Engineer: The target is the methanogenesis regulatory histidine kinase FilI from Methanothrix harundinacea.

Target sequence: RDRLLSASAAASYSLLVNYDIDQIIIDVLQLLGEAVEADRAYIFENQTVDGEVLMSQRYEWTKGEVEPQINNPVLQSLPYHPDSSTFYEIISRGRPYVGLVKDLPESERAYLAPQGIVSILIVPIFVEDRLWGFIGFDDCHRERFWSNGEISVLQVAAGSIGGAFIR

Starting nanobody, numbered sequentially along the chain: DVQLVESGGGLVQPGGSLRLSCAASGFTFSRYHMGWFRQAPGKEREFIGAISVSGGTTSYEVSEKGRFTISRDNSKNTLYLQMNSLRPEDTAVYYCAASRYWTSYHEYDYWGQGTLVTVSS

In silico complex, binder last:
């Protein structure tokens, strides 16, 4: 826990003092991803096209030999499918989306399992009360348990990330 | 009609052992991860541990590791907490809870009403 608190503090400071947002975000993902011992950490940004909210992966950090997903075209301009998936409803309320991929609905497993994800944590990012996007963490090896304490610290970090994107 | 009913609480001496049970009804028990929480007087509710839907995986709060054991019997719709080497600091109301998510995040779907455990000489 102390590693995650320290990483979150360092991430928040970096977001406050640096001007190169793209590089800082990648550094923050590495700090947080290593602290929670994840295999991937990433950020998706929402965009609205003709009244439909779409999500696109913008940033990624991967641990060692884990296959990157940053160039996966399936993860660009991806609809949330709110009629067949509860993902948008959960995160748009500010609630983390968390669980074992094998226990998730088929509509969500279809996107997650091909990426090799075993356990996932998603924390929404709000900018001025709008769901701007989210930060996510994958464990590709273990049925990883995500503690309330880890989630709470990562929710604060997501707020700091959202603050940086206002600029 | 969802119910989670804890039982087995009571007075126990320091160093003693106690086994709590949680009887579940009104939902498909085997599709839910189960957790144990406790709340001591004047304190916030705290996570003790959780057990996966099949019972194959457990996760415990670090401070409770080694003293407490969570198990479940899906054929009886029952969750258990075996508590050993009890200390006065373990005095609390103990709650079972059910979630579809593998986490200690505090928004579990269903909660029991609790059973009191008092550890005192």
């Amino acid at each position: 826990r102390d590693r995650l608190l320290s990483a979150s503090a360092a991430a928040s400071y970096s977001l406050l003092v640096n001007y190169d947002i793209d590089q800082i975000i990648i550094d923050v993902l590495q700090l947080l991803g290593e602290a929670v011992e994840a295999d991937r950490a990433y950020i998706f940004e929402n965009q609205t096209v003709d009244g439909e909210v779409l999500m696109s992966q913008r940033y990624e950090w991967t641990k060692g030999e884990v296959e990157p997903q940053i160039n996966n075209p399936v993860l660009q301009s991806l609809p949330y499918h709110p009629d067949s998936s509860t993902f948008y409803e959960i995160i748009s309320r500010g609630r983390p989306y968390v669980g074992l991929v094998k226990d998730l609905p088929e509509s969500e497993r279809a996107y997650l399992a091909p990426q090799g994800i075993v356990s996932i944590l998603i924390v929404p990012i709000f900018v001025e009360d709008r769901l701007w996007g989210f930060i996510g963490f994958d464990d590709c090896h273990r049925e990883r348990f995500w503690s309330n304490g880890e989630i709470s610290v990562l929710q604060v970090a997501a707020g700091s990330i959202g603050g940086a994107f206002i600029r | 009609d969802v119910q989670l009913v804890e039982s087995g609480g009571g007075l126990v001496q320091p160093g003693g052992s106690l086994r709590l049970s949680c009887a579940a009804s009104g939902f498909t028990f085997s599709r839910y991860h189960m957790g144990w929480f406790r709340q001591a007087p004047g304190k916030e509710r705290e996570f003790i541990g959780a057990i996966s839907v099949s019972g194959g995986t457990t996760s415990y709060e670090v401070s409770e590791k080694g003293r407490f054991t969570i198990s479940r019997d899906n054929s009886k719709n029952t969750l258990y907490l075996q508590m050993n080497s009890l200390r006065p600091e373990d005095t609390a109301v103990y709650y079972c809870a059910a979630s579809r998510y593998w986490t200690s995040y505090h928004e579990y779907d269903y909660w029991g009403q609790g059973t009191l455990v008092t550890v005192s000489s």

Analyst: All structures and binding effects here are computed predictions, not experimental measurements.

Engineer: The first step is Y105R, in the binder's CDR3. How does it fare?

Analyst: Computed binding goes down sharply. Y105 lies against the target's P96 and I151, and with arginine the binder has no reliable placement. That nonpolar patch probably suits an aromatic ring better than a flexible, charged side chain.

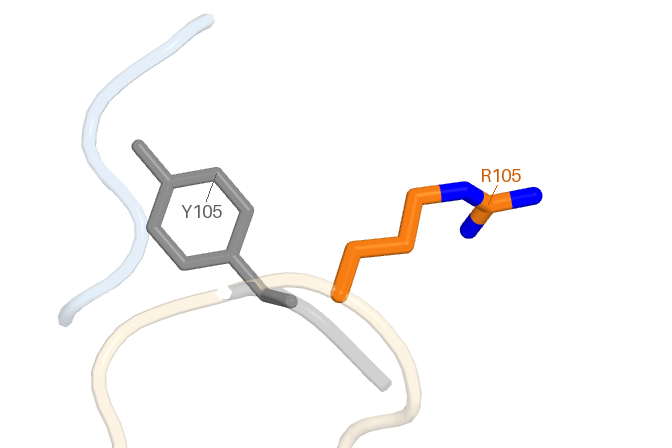
Y105R with the old binder overlaid on the new pose, old side chain gray and new orange; target residues, blue in close-ups, are too distant to appear. Throughout, dashed lines are the polar contacts of just the one model drawn; the discussion ignores those that don't recur across predictions.

Engineer: What about R100Q, in the same loop?

Analyst: It scores far below the starting design, and its pose is uncertain. R100 has no lasting contact with the target, so the contacts don't explain the loss. Its positive charge may matter indirectly.

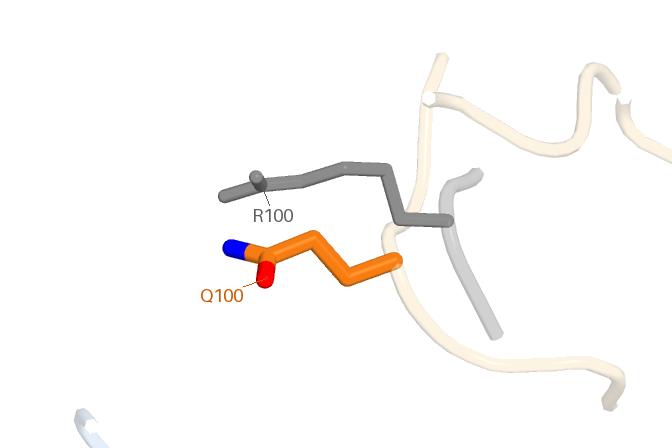
R100Q, with no target residue near enough to draw.

Engineer: And R100M together with H106L?

Analyst: The pair is predicted to be deleterious, so the start remains the incumbent. Leucine cannot make the side-chain hydrogen bond that H106 offers the target's N148, and methionine removes the charge at binder position 100. No dependable pose emerges, and either mutation could be responsible.

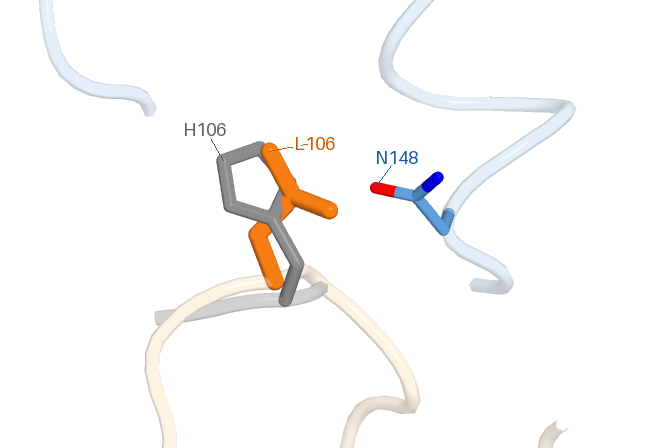
H106L beside the target's N148.

Engineer: Suppose S59Y in CDR2 is paired with R100K.

Analyst: Computed binding goes up, and this becomes the incumbent. Y59 rests on the target's F145, as the serine does, while K100, like the arginine, makes no steady contact. The binder's T57 also gains a hydrogen bond to the target's E143. Plausibly the larger side chain covers F145 better while lysine preserves the charge, but their effects aren't separated.

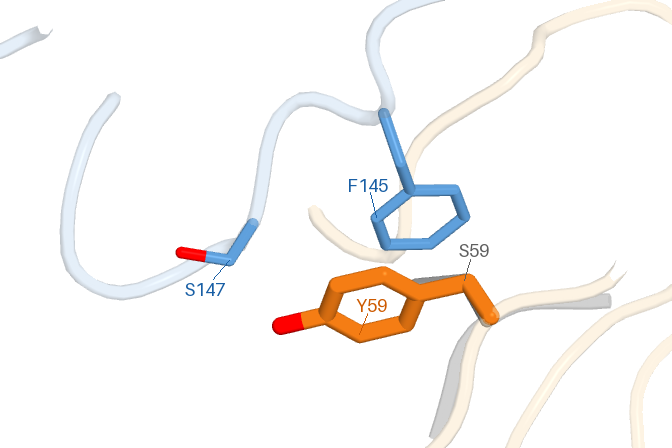
S59Y with the target's F145 and S147.

Engineer: From that incumbent, what do Y59S and T103V do?

Analyst: They are predicted to diminish binding greatly, leaving no trustworthy pose. T103 in CDR3 sits against the target's V98 and hydrogen-bonds to the backbone of its W146. Valine has a similar shape but no hydroxyl, which may cost that bond. The ring at binder position 59 disappears too, so the blame can't be assigned.

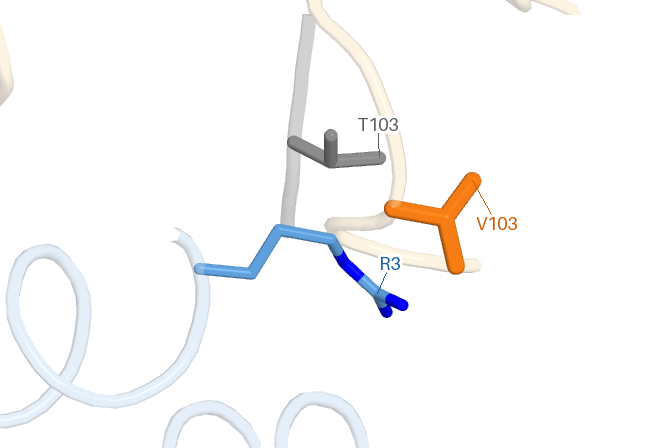
T103V with the old binder overlaid on the new pose, showing the target's R3.

Engineer: How about Y59S with W102F?

Analyst: That variant is expected to be a much weaker binder, and its placement is unresolved. W102 in CDR3 nestles against the target's L100 and F145 and hydrogen-bonds to the backbone of its E143. Phenylalanine is smaller and lacks the ring NH, though Y59S may also contribute.

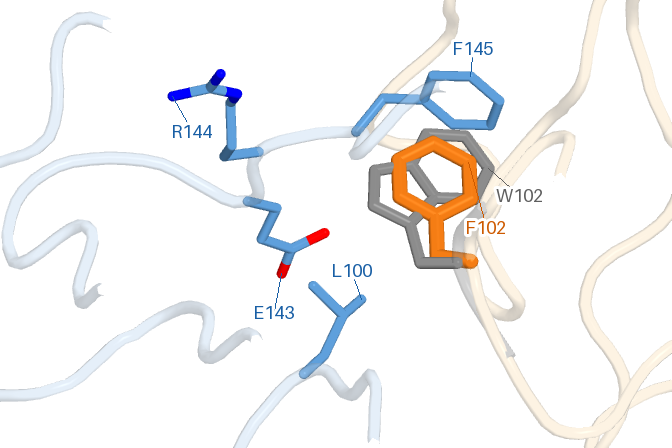
W102F among the target's L100, E143, R144 and F145.

Engineer: What if Y59 stays and the only mutation is W102Q?

Analyst: Computed binding drops steeply, with no convincing pose. This isolates the tryptophan. Glutamine can donate a hydrogen bond, so a donor alone seems insufficient without a broad ring over the target's L100 and F145.

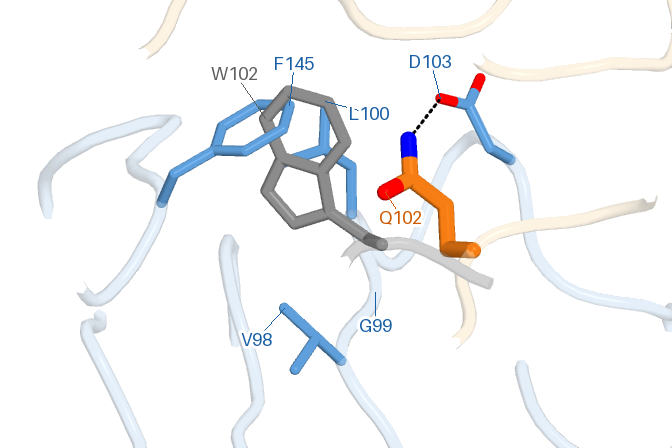
W102Q with the old binder overlaid on the new pose, near the target's V98, L100, D103 and F145.

Engineer: And A50S with Y59S, both in CDR2?

Analyst: The combination scores far below the incumbent. A50 and Y59 both touch the target's F145, and with two serines the binder finds no clear position. Small polar groups probably make poor surroundings for that phenyl ring, although the share due to A50S is unknown.

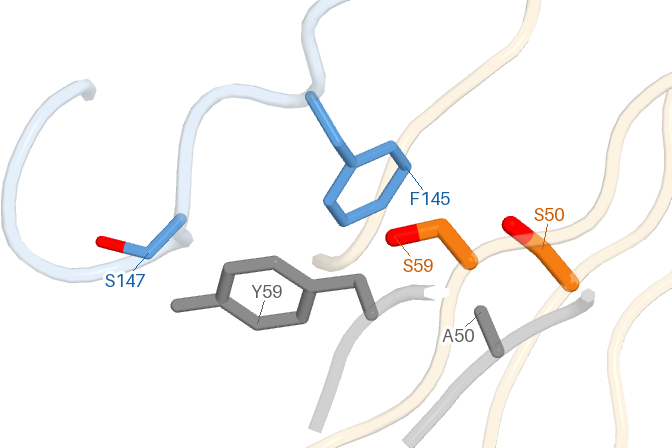
Y59S and A50S with the target's F145 and S147.

Engineer: What does Y59S do alongside W102M?

Analyst: The predicted effect is strongly deleterious, and the pose is again unreliable. Two rings that meet the target's F145 are removed at once. Methionine is hydrophobic, but offers neither tryptophan's flat face nor its NH.

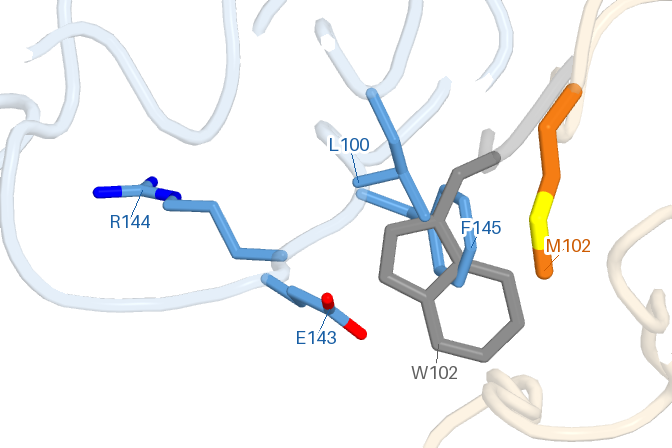
W102M among the target's L100, E143, R144 and F145.

Engineer: How does T57S in CDR2 compare?

Analyst: It scores above the incumbent and takes its place. T57 hydrogen-bonds to the target's E143, whereas the serine only grazes it in this prediction, so the contacts don't account for the gain.

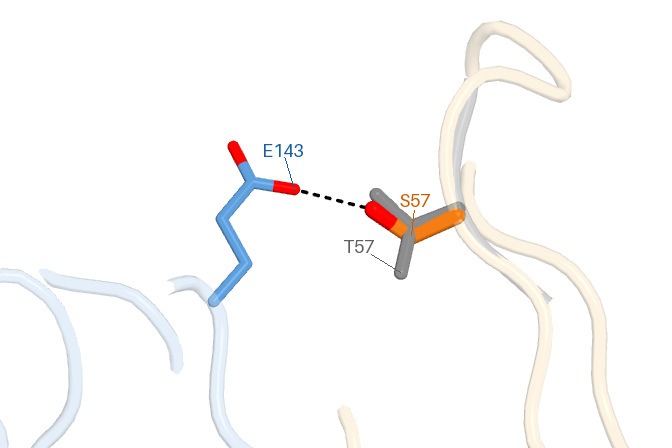
T57S beside the target's E143.

Engineer: With S57 carried forward, what about H106Y in CDR3?

Analyst: It is predicted to boost binding greatly and becomes the incumbent. By this point H106 hydrogen-bonds to the backbone of the target's P96. Tyrosine keeps that bond, adds one to the backbone of the target's V98, and leans on that valine. Its longer reach seems to let it pair with the strand while covering nonpolar surface. The binder's Y59 also picks up contact with the target's S147.

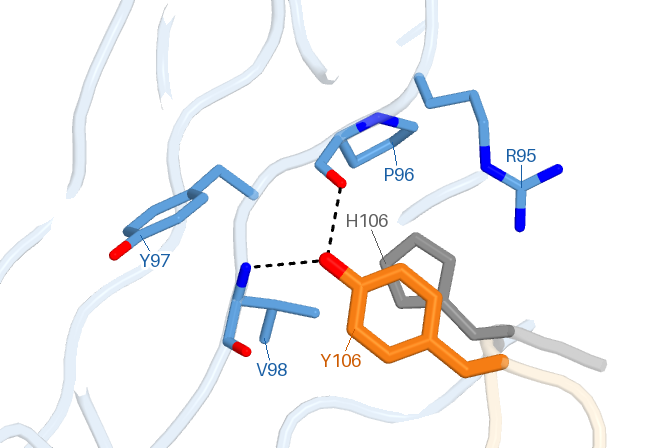
H106Y with the target's R95, P96, Y97 and V98.

Engineer: What happens with H33N in CDR1 plus Y59F?

Analyst: Computed binding goes down, so neither is kept. H33 hydrogen-bonds to the target's D103, which asparagine hardly reaches. F59 retains the tyrosine's contacts with the target's F145 and S147, but a hydrogen bond that the incumbent's S57 now makes to the target's E143 is lost. The missing polar links may explain the decline, though neither mutation is isolated.

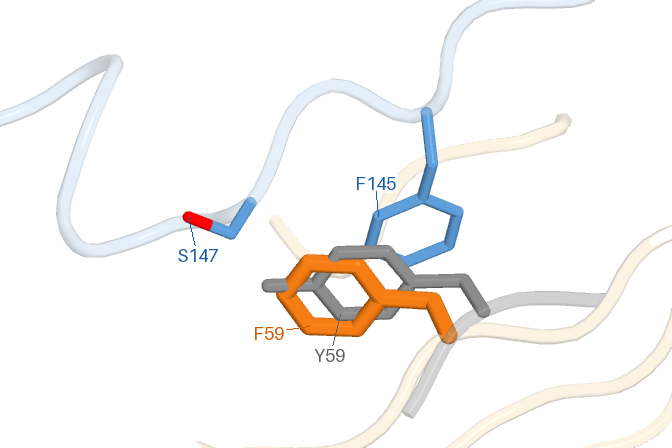
Y59F with the target's F145 and S147.

Engineer: And W102M by itself on this incumbent?

Analyst: It is expected to give a far weaker binder, with no credible pose even with Y59 and Y106 present. A flexible hydrophobic chain apparently cannot replace tryptophan's fit against the target's L100 and F145 and its bond to the E143 backbone.

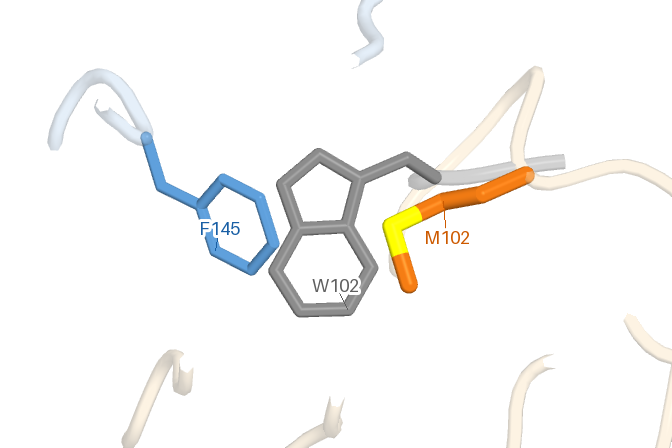
W102M with the old binder overlaid on the new pose, showing the target's F145.

Engineer: The next step combines V53D in CDR2 with S104D in CDR3.

Analyst: It scores slightly above the incumbent, and both are carried forward. V53 only brushes the target's K102, whereas D53 forms a salt bridge with it, albeit near the like charge of the target's D103. D104 keeps the serine's contact with the target's F145 and its bond to the N148 backbone. It adds packing against S147 and N148 on the target but loses a backbone-to-backbone bond with W146. These trade-offs may be why the gain is small, and neither mutation can be credited alone.

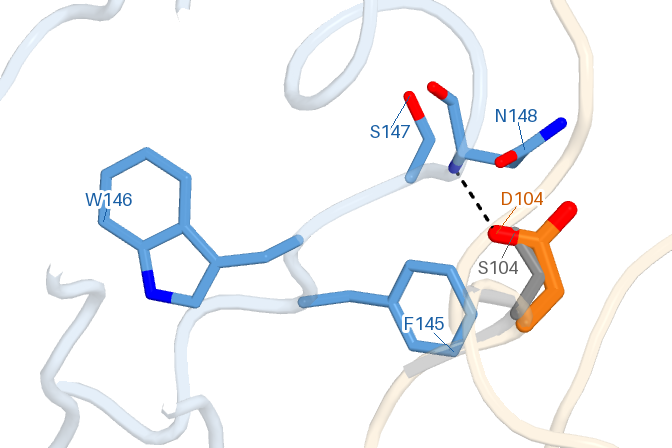
S104D with the target's F145, W146, S147 and N148.

Engineer: How about H33N with D104Y?

Analyst: Together they are predicted to diminish binding severely, and the pose becomes uncertain. D104 lies close against the target's F145, S147 and N148, where tyrosine may be too bulky. The bond from H33 to the target's D103 is also at stake, so crowding is only one possible cause.

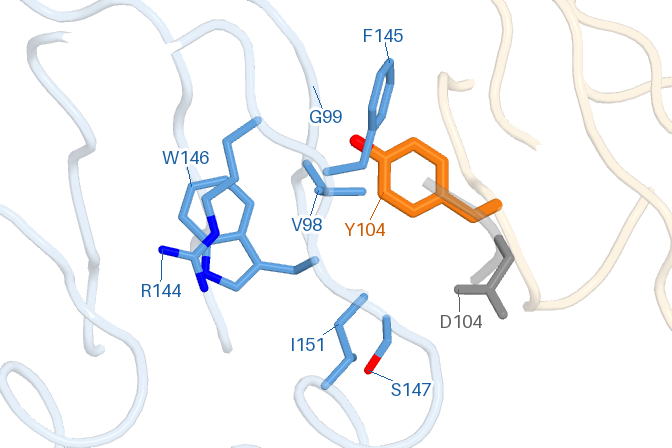
D104Y with target residues including V98, F145, W146, S147 and I151.

Engineer: What does Y101K in CDR3 do?

Analyst: It is predicted to be neutral, and the incumbent stays. Y101 only skims the target's V98 and D103, and lysine makes no persistent contact. Elsewhere, the binder's Y105 and Y106 gain packing on the target's Q155 and P96 respectively. Meanwhile W102 loses packing on the target's E143, and Y106 its bond to the V98 backbone. These shifts may cancel.

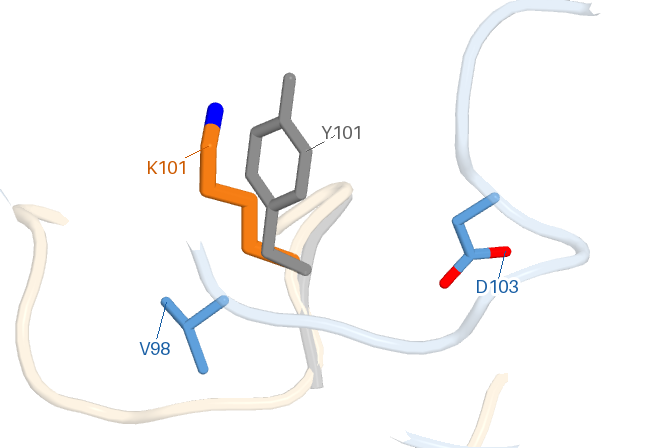
Y101K near the target's V98 and D103.

Engineer: And S52H with Y59V, in CDR2?

Analyst: Computed binding is essentially unchanged, so neither is adopted. H52 hydrogen-bonds to the target's E143, which S52 scarcely meets, while V59 holds the target's F145 but not S147. Y105 and Y106 gain the same packing as in the previous step. However, the binder's A50 loses contact with F145, and the target's E143 loses its bond from S57 and packing from W102. Gains and losses appear to balance.

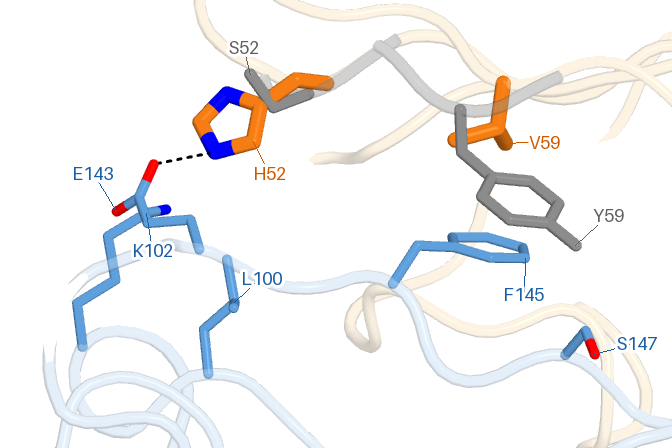
Y59V and S52H with the target's L100, K102, E143, F145 and S147.

Engineer: Which design ranks highest overall?

Analyst: The one carrying V53D, T57S, S59Y, R100K, S104D and H106Y. It scores far above the start, and its interface is predicted with confidence.

Its sequence is: DVQLVESGGGLVQPGGSLRLSCAASGFTFSRYHMGWFRQAPGKEREFIGAISDSGGSTYYEVSEKGRFTISRDNSKNTLYLQMNSLRPEDTAVYYCAASKYWTDYYEYDYWGQGTLVTVSS

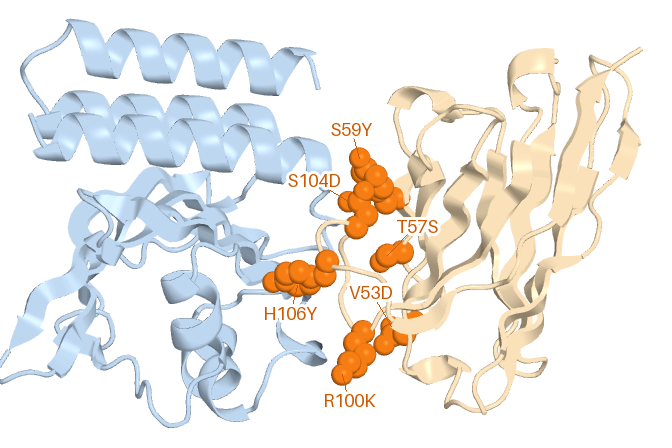
The whole final complex, with the target pale blue, the binder pale orange and side chains that differ from the start as orange spheres.

Engineer: What does this target want from a binder?

Analyst: The predictions favor a largely nonpolar enclosure for the target's F145, built from framework F47 along with A50, Y59 and W102. Tryptophan at 102 is the clearest preference, combining a broad ring with a bond to the target's backbone. They also favor tyrosines at binder positions 105 and 106, the first over the target's P96 and I151, the second bonding to the backbone of its P96 and V98.

Around that core, the favored design uses compact polar residues, T103 and D104, to bond to the target's backbone at W146 and N148. Its H33, D53 and S57 meet the target's charged D103, K102 and E143 respectively. A positive residue seems preferred at binder position 100 despite making no steady contact, while position 101 tolerates lysine.

The predictions argue against replacing W102, or placing arginine at 105 or glutamine at 100. More tentatively, because the evidence comes from paired mutations, they disfavor serine at 50 and 59, asparagine at 33, valine at 103 and a bulky ring at 104.